Client: The target is Immunity protein 50 from Cystobacter fuscus: MDWVDLLDKTVFLRKLYPVAPSLRKVRLLEVGLLADDGDTVSIRFDLNDFPVAPPPKWIKACANTAQVRLLCIGVLGLELRGWTSNIIADIDIARSEEKGLIVTASAEGVRFRGVFEFIWVDAVSGYTQNLKEGQAHGSA

The starting binder is a nanobody, numbered sequentially rather than by an antibody scheme: DVQLQESGGGLVQAGGSLRLSCAASGSNLDFYLWGWWRQAPGKEREFVARILTNGNTKLADSVKGRFTISIDSAENTLALQMNRLKPEDTAVYYCFARNSNGYWGQGTQVTVSS

The two are predicted to dock like this:
């Protein structure tokens, strides 16, 4: 069972990636804690694999990187140790033995673990890395 | 755009009941979470109850056992059944719904007299 099979709202992601893309050594960009709306955590990261047949809109924009934003809904447990810039993490998504889904992200100096009732794919977007505007302005 | 409209507020004696409703209209009404927050005069807005599309609910301790939250996904409506009301429940009650964005209603007044 691929990690995508555990998520909801996956139609567009599956269209871009008939075989689930690797979550090894992905660039973790954001963990958002949305406590005011009932315990939602957003997770945003770049994939290392770009789709073979990207949408025409991505081609027109000269996109070279696919980014995923997940909404991890119904927090049952949450732990975060450490945080730094430029996090390259192994992400794992698995079903819990008791209830819910376990999401982990592990990188040097960063460890995230959350348990959630379900997960939506909120967005899959294409963008361009290594355009000089990011380097000229420093870190994003 | 999304619009949320609350109804069912009013004046009720302590020990009584009210049922609040919230109807959503507009585009992109595929919410994963609905909820109720309330705000009494001079106080911060506080959590009352929320329900996830999988049916799971969470209620504030102060209303647990007295309030019941429910949704009708086919009608895009949220309800809050409020029983055994107390003067402390007096507040403006706001409907909230979330997909990629969060949306708030305009609020409905609930007043509980002793």
């Amino acid at each position: 069972m691929d990690w995508v099979d555990l998520l909801d709202k996956t139609v567009f992601l599956r269209k871009l990636y008939p075989v689930a893309p690797s979550l090894r050594k992905v660039r973790l960009l954001e963990v958002g804690l949305l406590a005011d709306d009932g315990d939602t955590v957003s997770i945003r990261f770049d994939l290392n694999d770009f789709p073979v047949a990207p949408p025409p809109k991505w081609i027109k924009a000269c996109a070279n990187t696919a980014q995923v934003r997940l909404l991890c809904i119904g927090v049952l447990g949450l732990e975060l140790r450490g945080w730094t810039s430029n996090i390259i993490a192994d992400i794992d998504i698995a079903r819990s033995e008791e209830k819910g889904l376990i999401v982990t992200a592990s990188a040097e100096g960063v460890r995230f673990r959350g348990v959630f009732e379900f997960i939506w794919v909120d967005a899959v977007s294409g963008y361009t890395q290594n355009l000089k505007e990011g380097q000229a302005h420093g870190s994003a | 755009d999304v619009q949320l409209q609350e109804s069912g507020g009013g004046l009720v004696q302590a020990g009584g009941s009210l049922r609040l409703s919230c109807a959503a209209s507009g585009s992109n009404l595929d919410f994963y979470l609905w909820g109720w927050w309330r705000q009494a005069p001079g106080k911060e807005r506080e959590f009352v109850a929320r329900i996830l599309t999988n049916g799971n609910t969470k209620l504030a301790d102060s209303v647990k056992g007295r309030f019941t939250i429910s949704i009708d996904s086919a009608e895009n409506t949220l309800a809050l059944q409020m029983n055994r009301l107390k003067p402390e429940d007096t507040a403006v009650y706001y409907c909230f719904a979330r997909n990629s964005n969060g949306y708030w209603g305009q609020g409905t007044q609930v007043t509980v007299s002793s």

Where does it sit?

Consultant: On strands and loops that combine a hydrophobic patch (target L71, I73, F118 and W120) with acidic residues (D36, D37, D39, E117 and D122) and the basic K9. Every structure and outcome here is a computed prediction, not a measurement.

Client: Were the binder to carry G102A, how would it fare?

Consultant: Likely better than the start, so this variant becomes the template, the best design so far, on which further mutations build. Neither glycine nor alanine at this CDR3 position touches the target steadily, so contacts don't explain the gain. Alanine may make the loop less flexible.

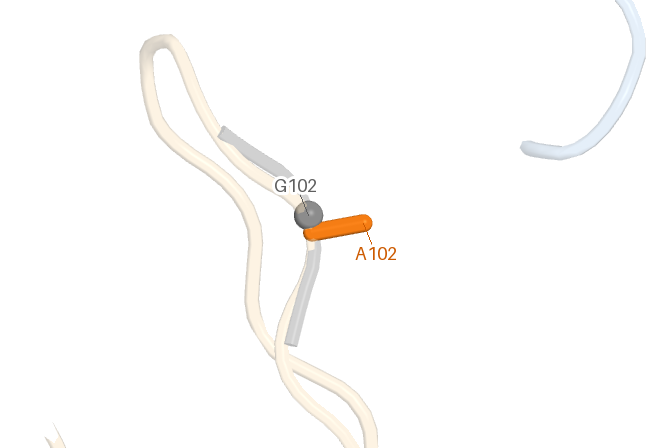
Binder mutation G102A, with the old residue gray and the new orange; target residues, blue in close-ups, are too distant to appear here. Here and below, any dashes link polar atoms that lie close in one sampled model; the text counts only contacts that most of the models share.

Client: Is the effect of N56Y on affinity positive, negative or null?

Consultant: Strongly negative, as predicted. In CDR2, N56 lies against target E117 and hydrogen-bonds to it. With tyrosine, the binder cannot be placed reliably, so its new contacts are unknown. The ring may be too bulky for a spot suited to a small polar group. The template keeps N56.

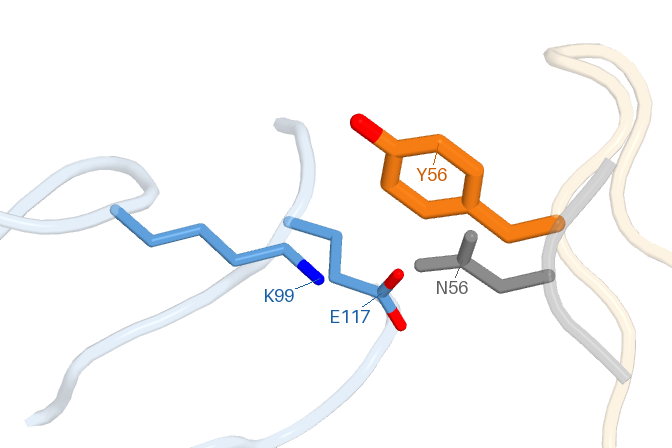
N56Y with target K99 and E117.

Client: Is the F96Y variant a tighter or looser binder than the template?

Consultant: Looser, by prediction, so F96 stays. This CDR3 phenylalanine rests against target D37, whereas tyrosine only grazes D36. The added hydroxyl may be hard to accommodate without shifting the ring.

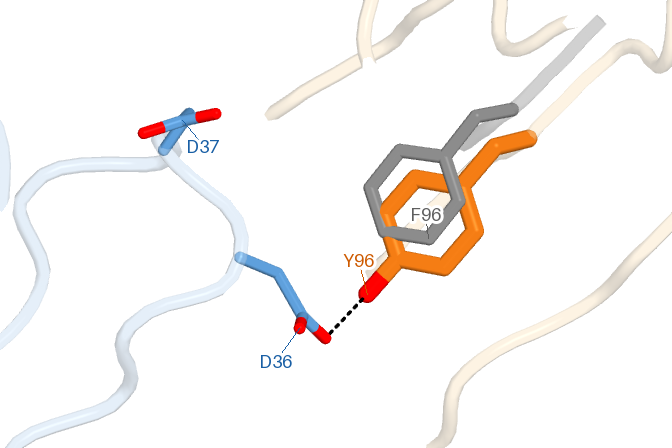
F96Y with target D36 and D37.

Client: Would D30E together with N56S strengthen the grip?

Consultant: Yes, predicted binding strengthens, and both join the template. In CDR1, E30 keeps the salt bridge that aspartate makes with target K9. S56 keeps the hydrogen bond to target E117 without asparagine's packing. Glutamate's longer reach or serine's smaller size could improve the fit, but neither mutation can be credited alone.

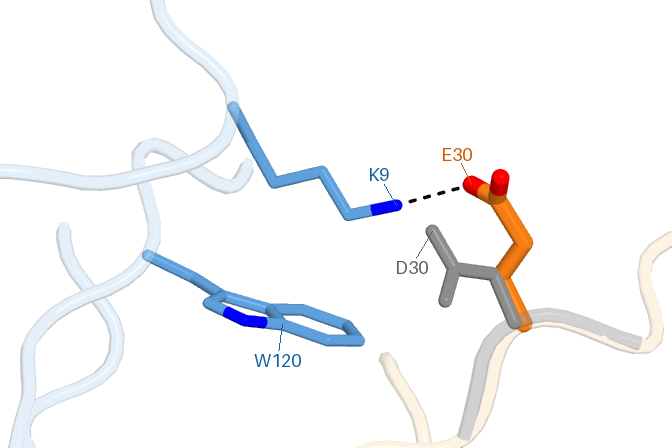
D30E with target K9 and W120.

Client: How would the binder fare with R98W?

Consultant: Likely far worse than the template, which keeps R98. This CDR3 arginine forms salt bridges with target D36 and D37 and leans on D37. The tryptophan variant has no dependable placement. Presumably a bulky neutral ring is a poor substitute for a positive charge beside these carboxylates.

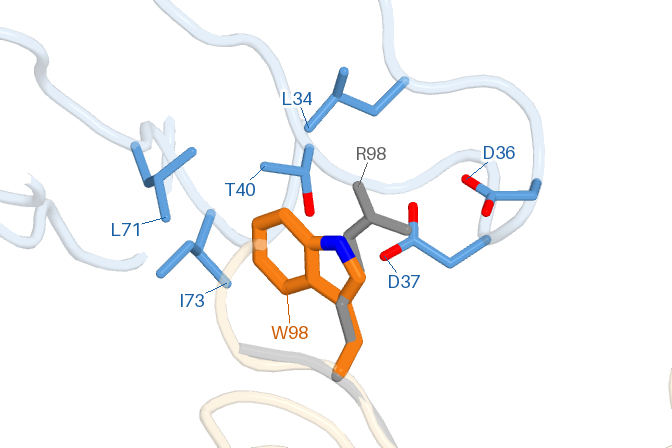
R98W, laid onto the template's pose, with target L34, D36, D37, T40, L71 and I73.

Client: What is the effect of L33Q on affinity?

Consultant: Negative in the prediction, so L33 remains. The CDR1 leucine sits against target D37, while glutamine hydrogen-bonds to that residue's backbone instead. The new bond may not repay the lost packing and the cost of taking an amide out of water.

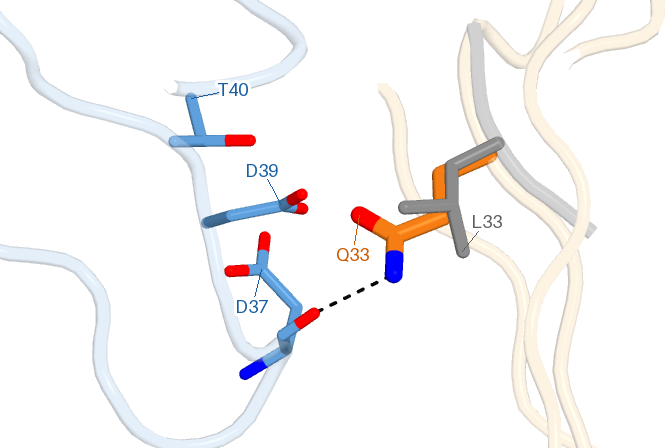
L33Q with target D37, D39 and T40.

Client: Does Y32P make a tighter or looser binder?

Consultant: Tighter, as modelled, and it enters the template. In CDR1, Y32 hydrogen-bonds to target T40 and covers T40, L71, I73, F118 and W120. Proline retains only I73, F118 and W120. Elsewhere, binder R98 now meets target T40 and binder A102 meets D36, while binder N54 loses its hydrogen bond to E117. Proline may brace the loop and let CDR3 settle closer while still covering the hydrophobic patch.

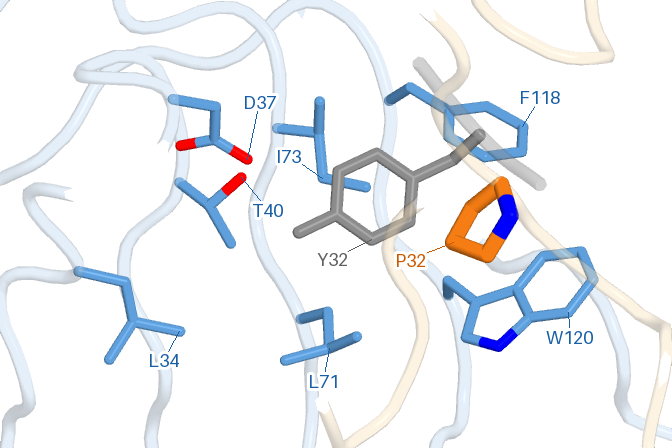
Y32P with target L34, D37, T40, L71, I73, F118 and W120.

Client: Would R98H strengthen the binder's hold?

Consultant: No, it is expected to weaken it greatly, so arginine stays. R98 now touches target L34 and T40 besides bridging to D36 and D37. Histidine only rests against D37 and hydrogen-bonds to it. Binder N54 regains its bond to target E117, but binder W37 loses contact with D37, and F96 and A102 with D36. Shorter and mostly neutral, histidine probably cannot anchor this acidic loop.

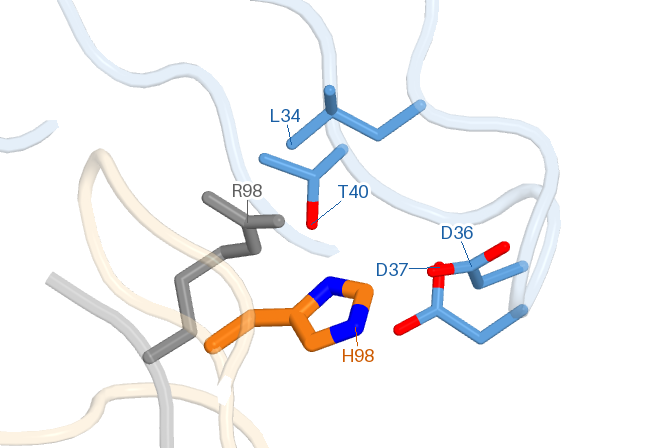
R98H with target L34, D36, D37 and T40.

Client: Were the binder to carry E30Y, how would it compare?

Consultant: Likely worse, and the template keeps E30. Glutamate pairs with target K9 and lies against W120, whereas tyrosine merely brushes W120. Since aspartate also forms that salt bridge, negative charge seems to be what suits this position.

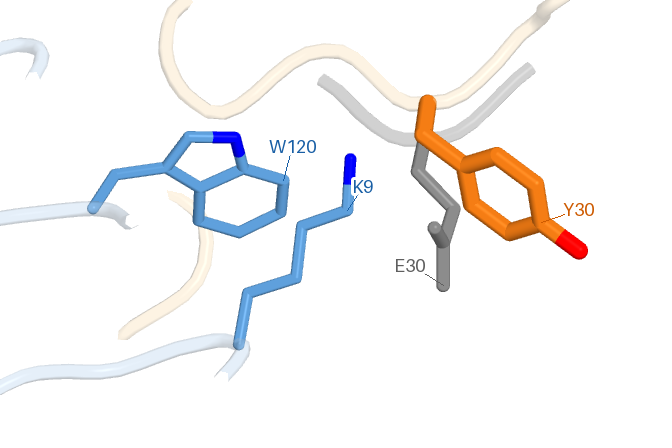
E30Y with target K9 and W120.

Client: Is L33P positive, negative or null for affinity?

Consultant: Sharply negative, by prediction, so leucine is retained. Its packing against target D37 gives way to glancing contact with D37 and T40. Binder W37 and A102 lose their contacts with D37 and D36, respectively. Binder R98 gains packing against D37 but also comes near target R69, a like charge. Proline here may distort CDR1 and shift the wider interface.

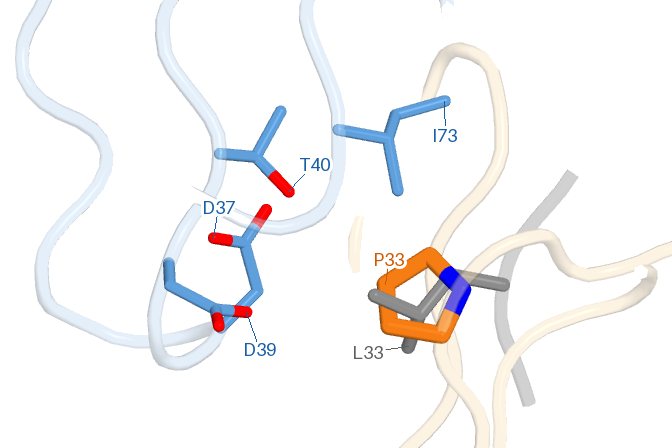
L33P with target D37, D39, T40 and I73.

Client: Is a variant with R50I and L52P tighter or looser?

Consultant: Predicted to be far looser, and neither is kept. In the template's CDR2, R50 forms salt bridges with target D39 and E117, and L52 rests on I73. No trustworthy arrangement emerges for the variant. Losing the charge, constraining the backbone with proline, or both could be responsible.

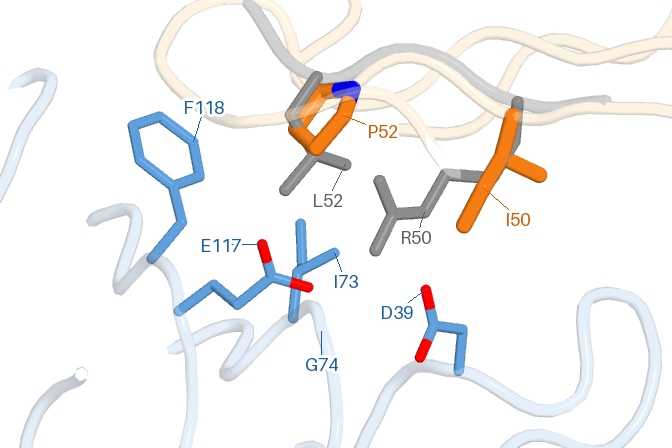
R50I and L52P, laid onto the template's pose, with target D39, I73, G74, E117 and F118.

Client: Would T53I strengthen the grip?

Consultant: Yes, computed binding strengthens, and the template takes I53. The CDR2 threonine only skims target F118 and W120, while isoleucine packs against F118. Binder L33 gains contact with target D39 and binder L52 with E117, though R98 leaves target T40. A larger, nonpolar side chain plausibly suits the aromatic surface better than a hydroxyl does.

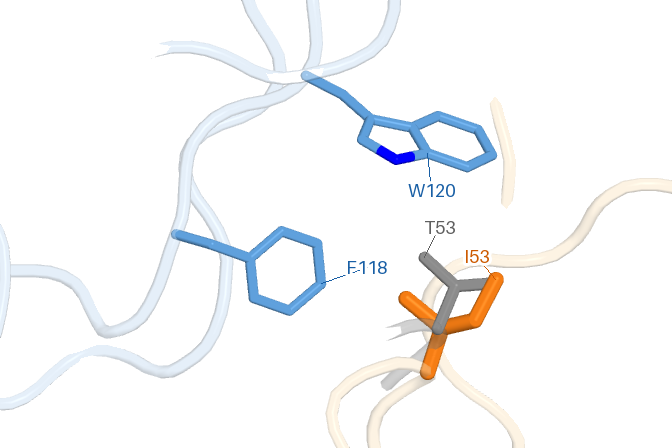
T53I with target F118 and W120.

Client: How would this template fare with P32Y, restoring the tyrosine?

Consultant: Likely worse, so proline stays. Tyrosine keeps proline's contacts and recovers those with target T40 and L71, including the T40 hydrogen bond. Binder K58 also gains a salt bridge to target D39, but A102 loses target D36. Both directions of this swap favor proline, suggesting that loop shape matters more here than extra contacts.

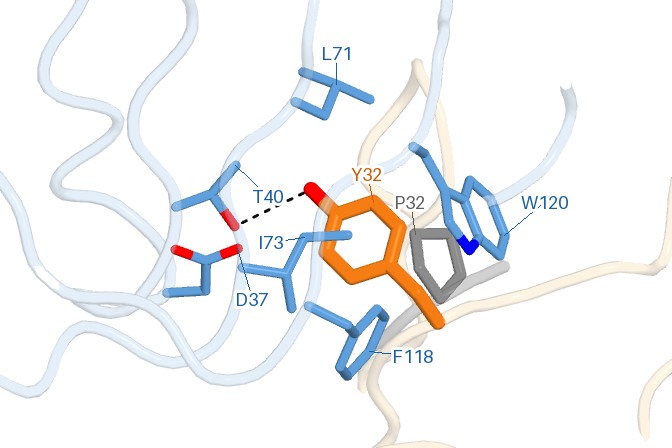
P32Y with target D37, T40, L71, I73, F118 and W120.

Client: What effect does L52A have on affinity?

Consultant: A large negative one, as modelled, so L52 remains. Leucine spans target I73, E117 and F118, but alanine reaches only F118. Binder I53 and R98 pick up target W120 and T40, respectively, yet binder L33 loses D39, and F96 and A102 lose D36. Leucine's bulk probably helps seat the whole binder.

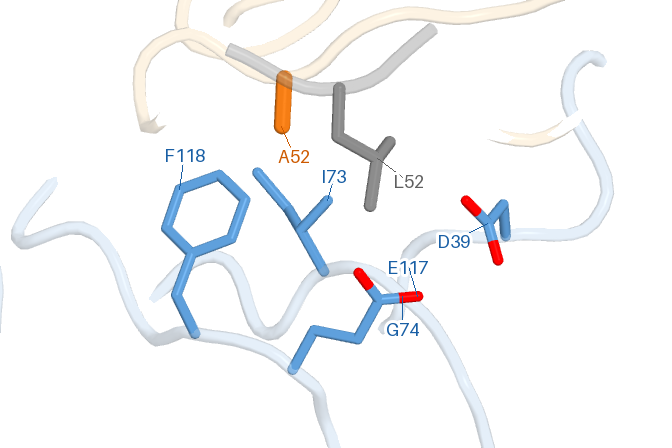
L52A with target D39, I73, G74, E117 and F118.

Client: Does F96Y combined with R98K bind more tightly or more loosely?

Consultant: More loosely, in the prediction, and the template is unchanged. Y96 keeps phenylalanine's contacts with target D36 and D37 and adds a hydrogen bond to D37. K98 hydrogen-bonds to target T40 but lacks arginine's salt bridges and L34 contact. Links from binder R50 to E117, S100 to D122 and A102 to D36 also disappear. Lysine may not reproduce arginine's broad, flat charged group, but F96Y alone is unfavorable on an earlier template, so the blame cannot be apportioned.

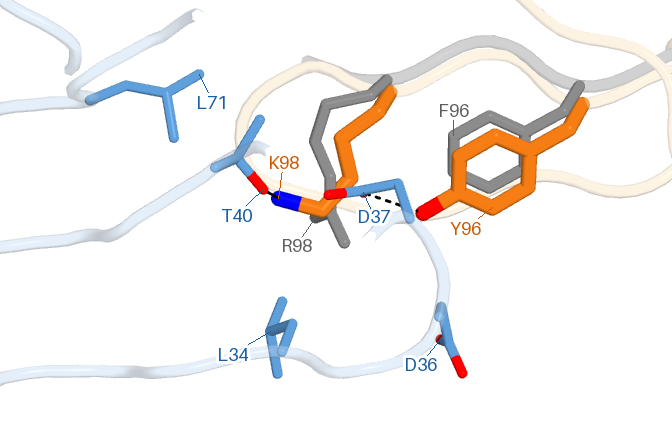
R98K and F96Y with target L34, D36, D37, T40 and L71.

Client: Would R98F strengthen binding?

Consultant: No, the predicted grip is much weaker, and R98 stays. Phenylalanine lies against target L34, T40 and L71 but cannot form arginine's salt bridges to D36 and D37. Binder K58 gains a bridge to target D39, while binder L33, W37 and F96 lose contact with D39, D37 and D36, respectively. Hydrophobic packing apparently cannot replace the charge pairing.

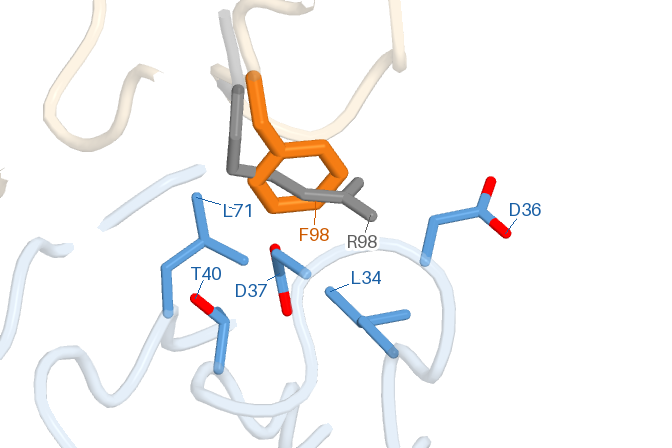
R98F with target L34, D36, D37, T40 and L71.

Client: Which design comes out best overall?

Consultant: The one carrying D30E, Y32P, T53I, N56S and G102A. It is predicted to be far better than the start, with a confidently modelled interface: DVQLQESGGGLVQAGGSLRLSCAASGSNLEFPLWGWWRQAPGKEREFVARILINGSTKLADSVKGRFTISIDSAENTLALQMNRLKPEDTAVYYCFARNSNAYWGQGTQVTVSS

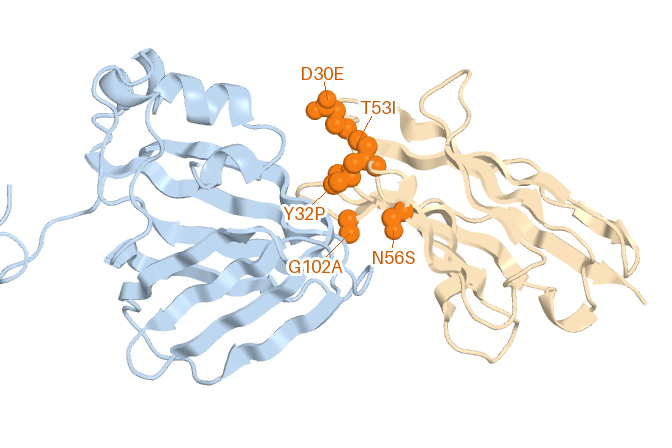
The whole final complex, with the target pale blue, the binder pale orange and side chains that differ from the start as orange spheres.

Client: What does this target want from a binder?

Consultant: The predictions favor matched charges around a hydrophobic patch. Binder R98 pairs with target D36 and D37, R50 with D39 and E117, and E30 with K9. Arginine at 98 is especially well supported, since every variant replacing it fares worse.

Over target I73, F118 and W120, they favor nonpolar binder residues: a compact proline at 32, leucine at 52 and isoleucine at 53. Binder L33, F96, A102 and framework W37 line the target's acidic loop. Small polar side chains supply hydrogen bonds, from binder N54 and S56 to target E117 and from S100 to D122, though S56 and E30 are supported as an improvement only together.

They disfavor aromatic rings at binder positions 30, 56 and 98, glutamine or proline at 33, tyrosine at 96, shrinking L52, and combining R50I with L52P. An added hydrogen bond is no assurance of improvement, as Y32, Q33 and Y96 each make one in a variant predicted to be worse.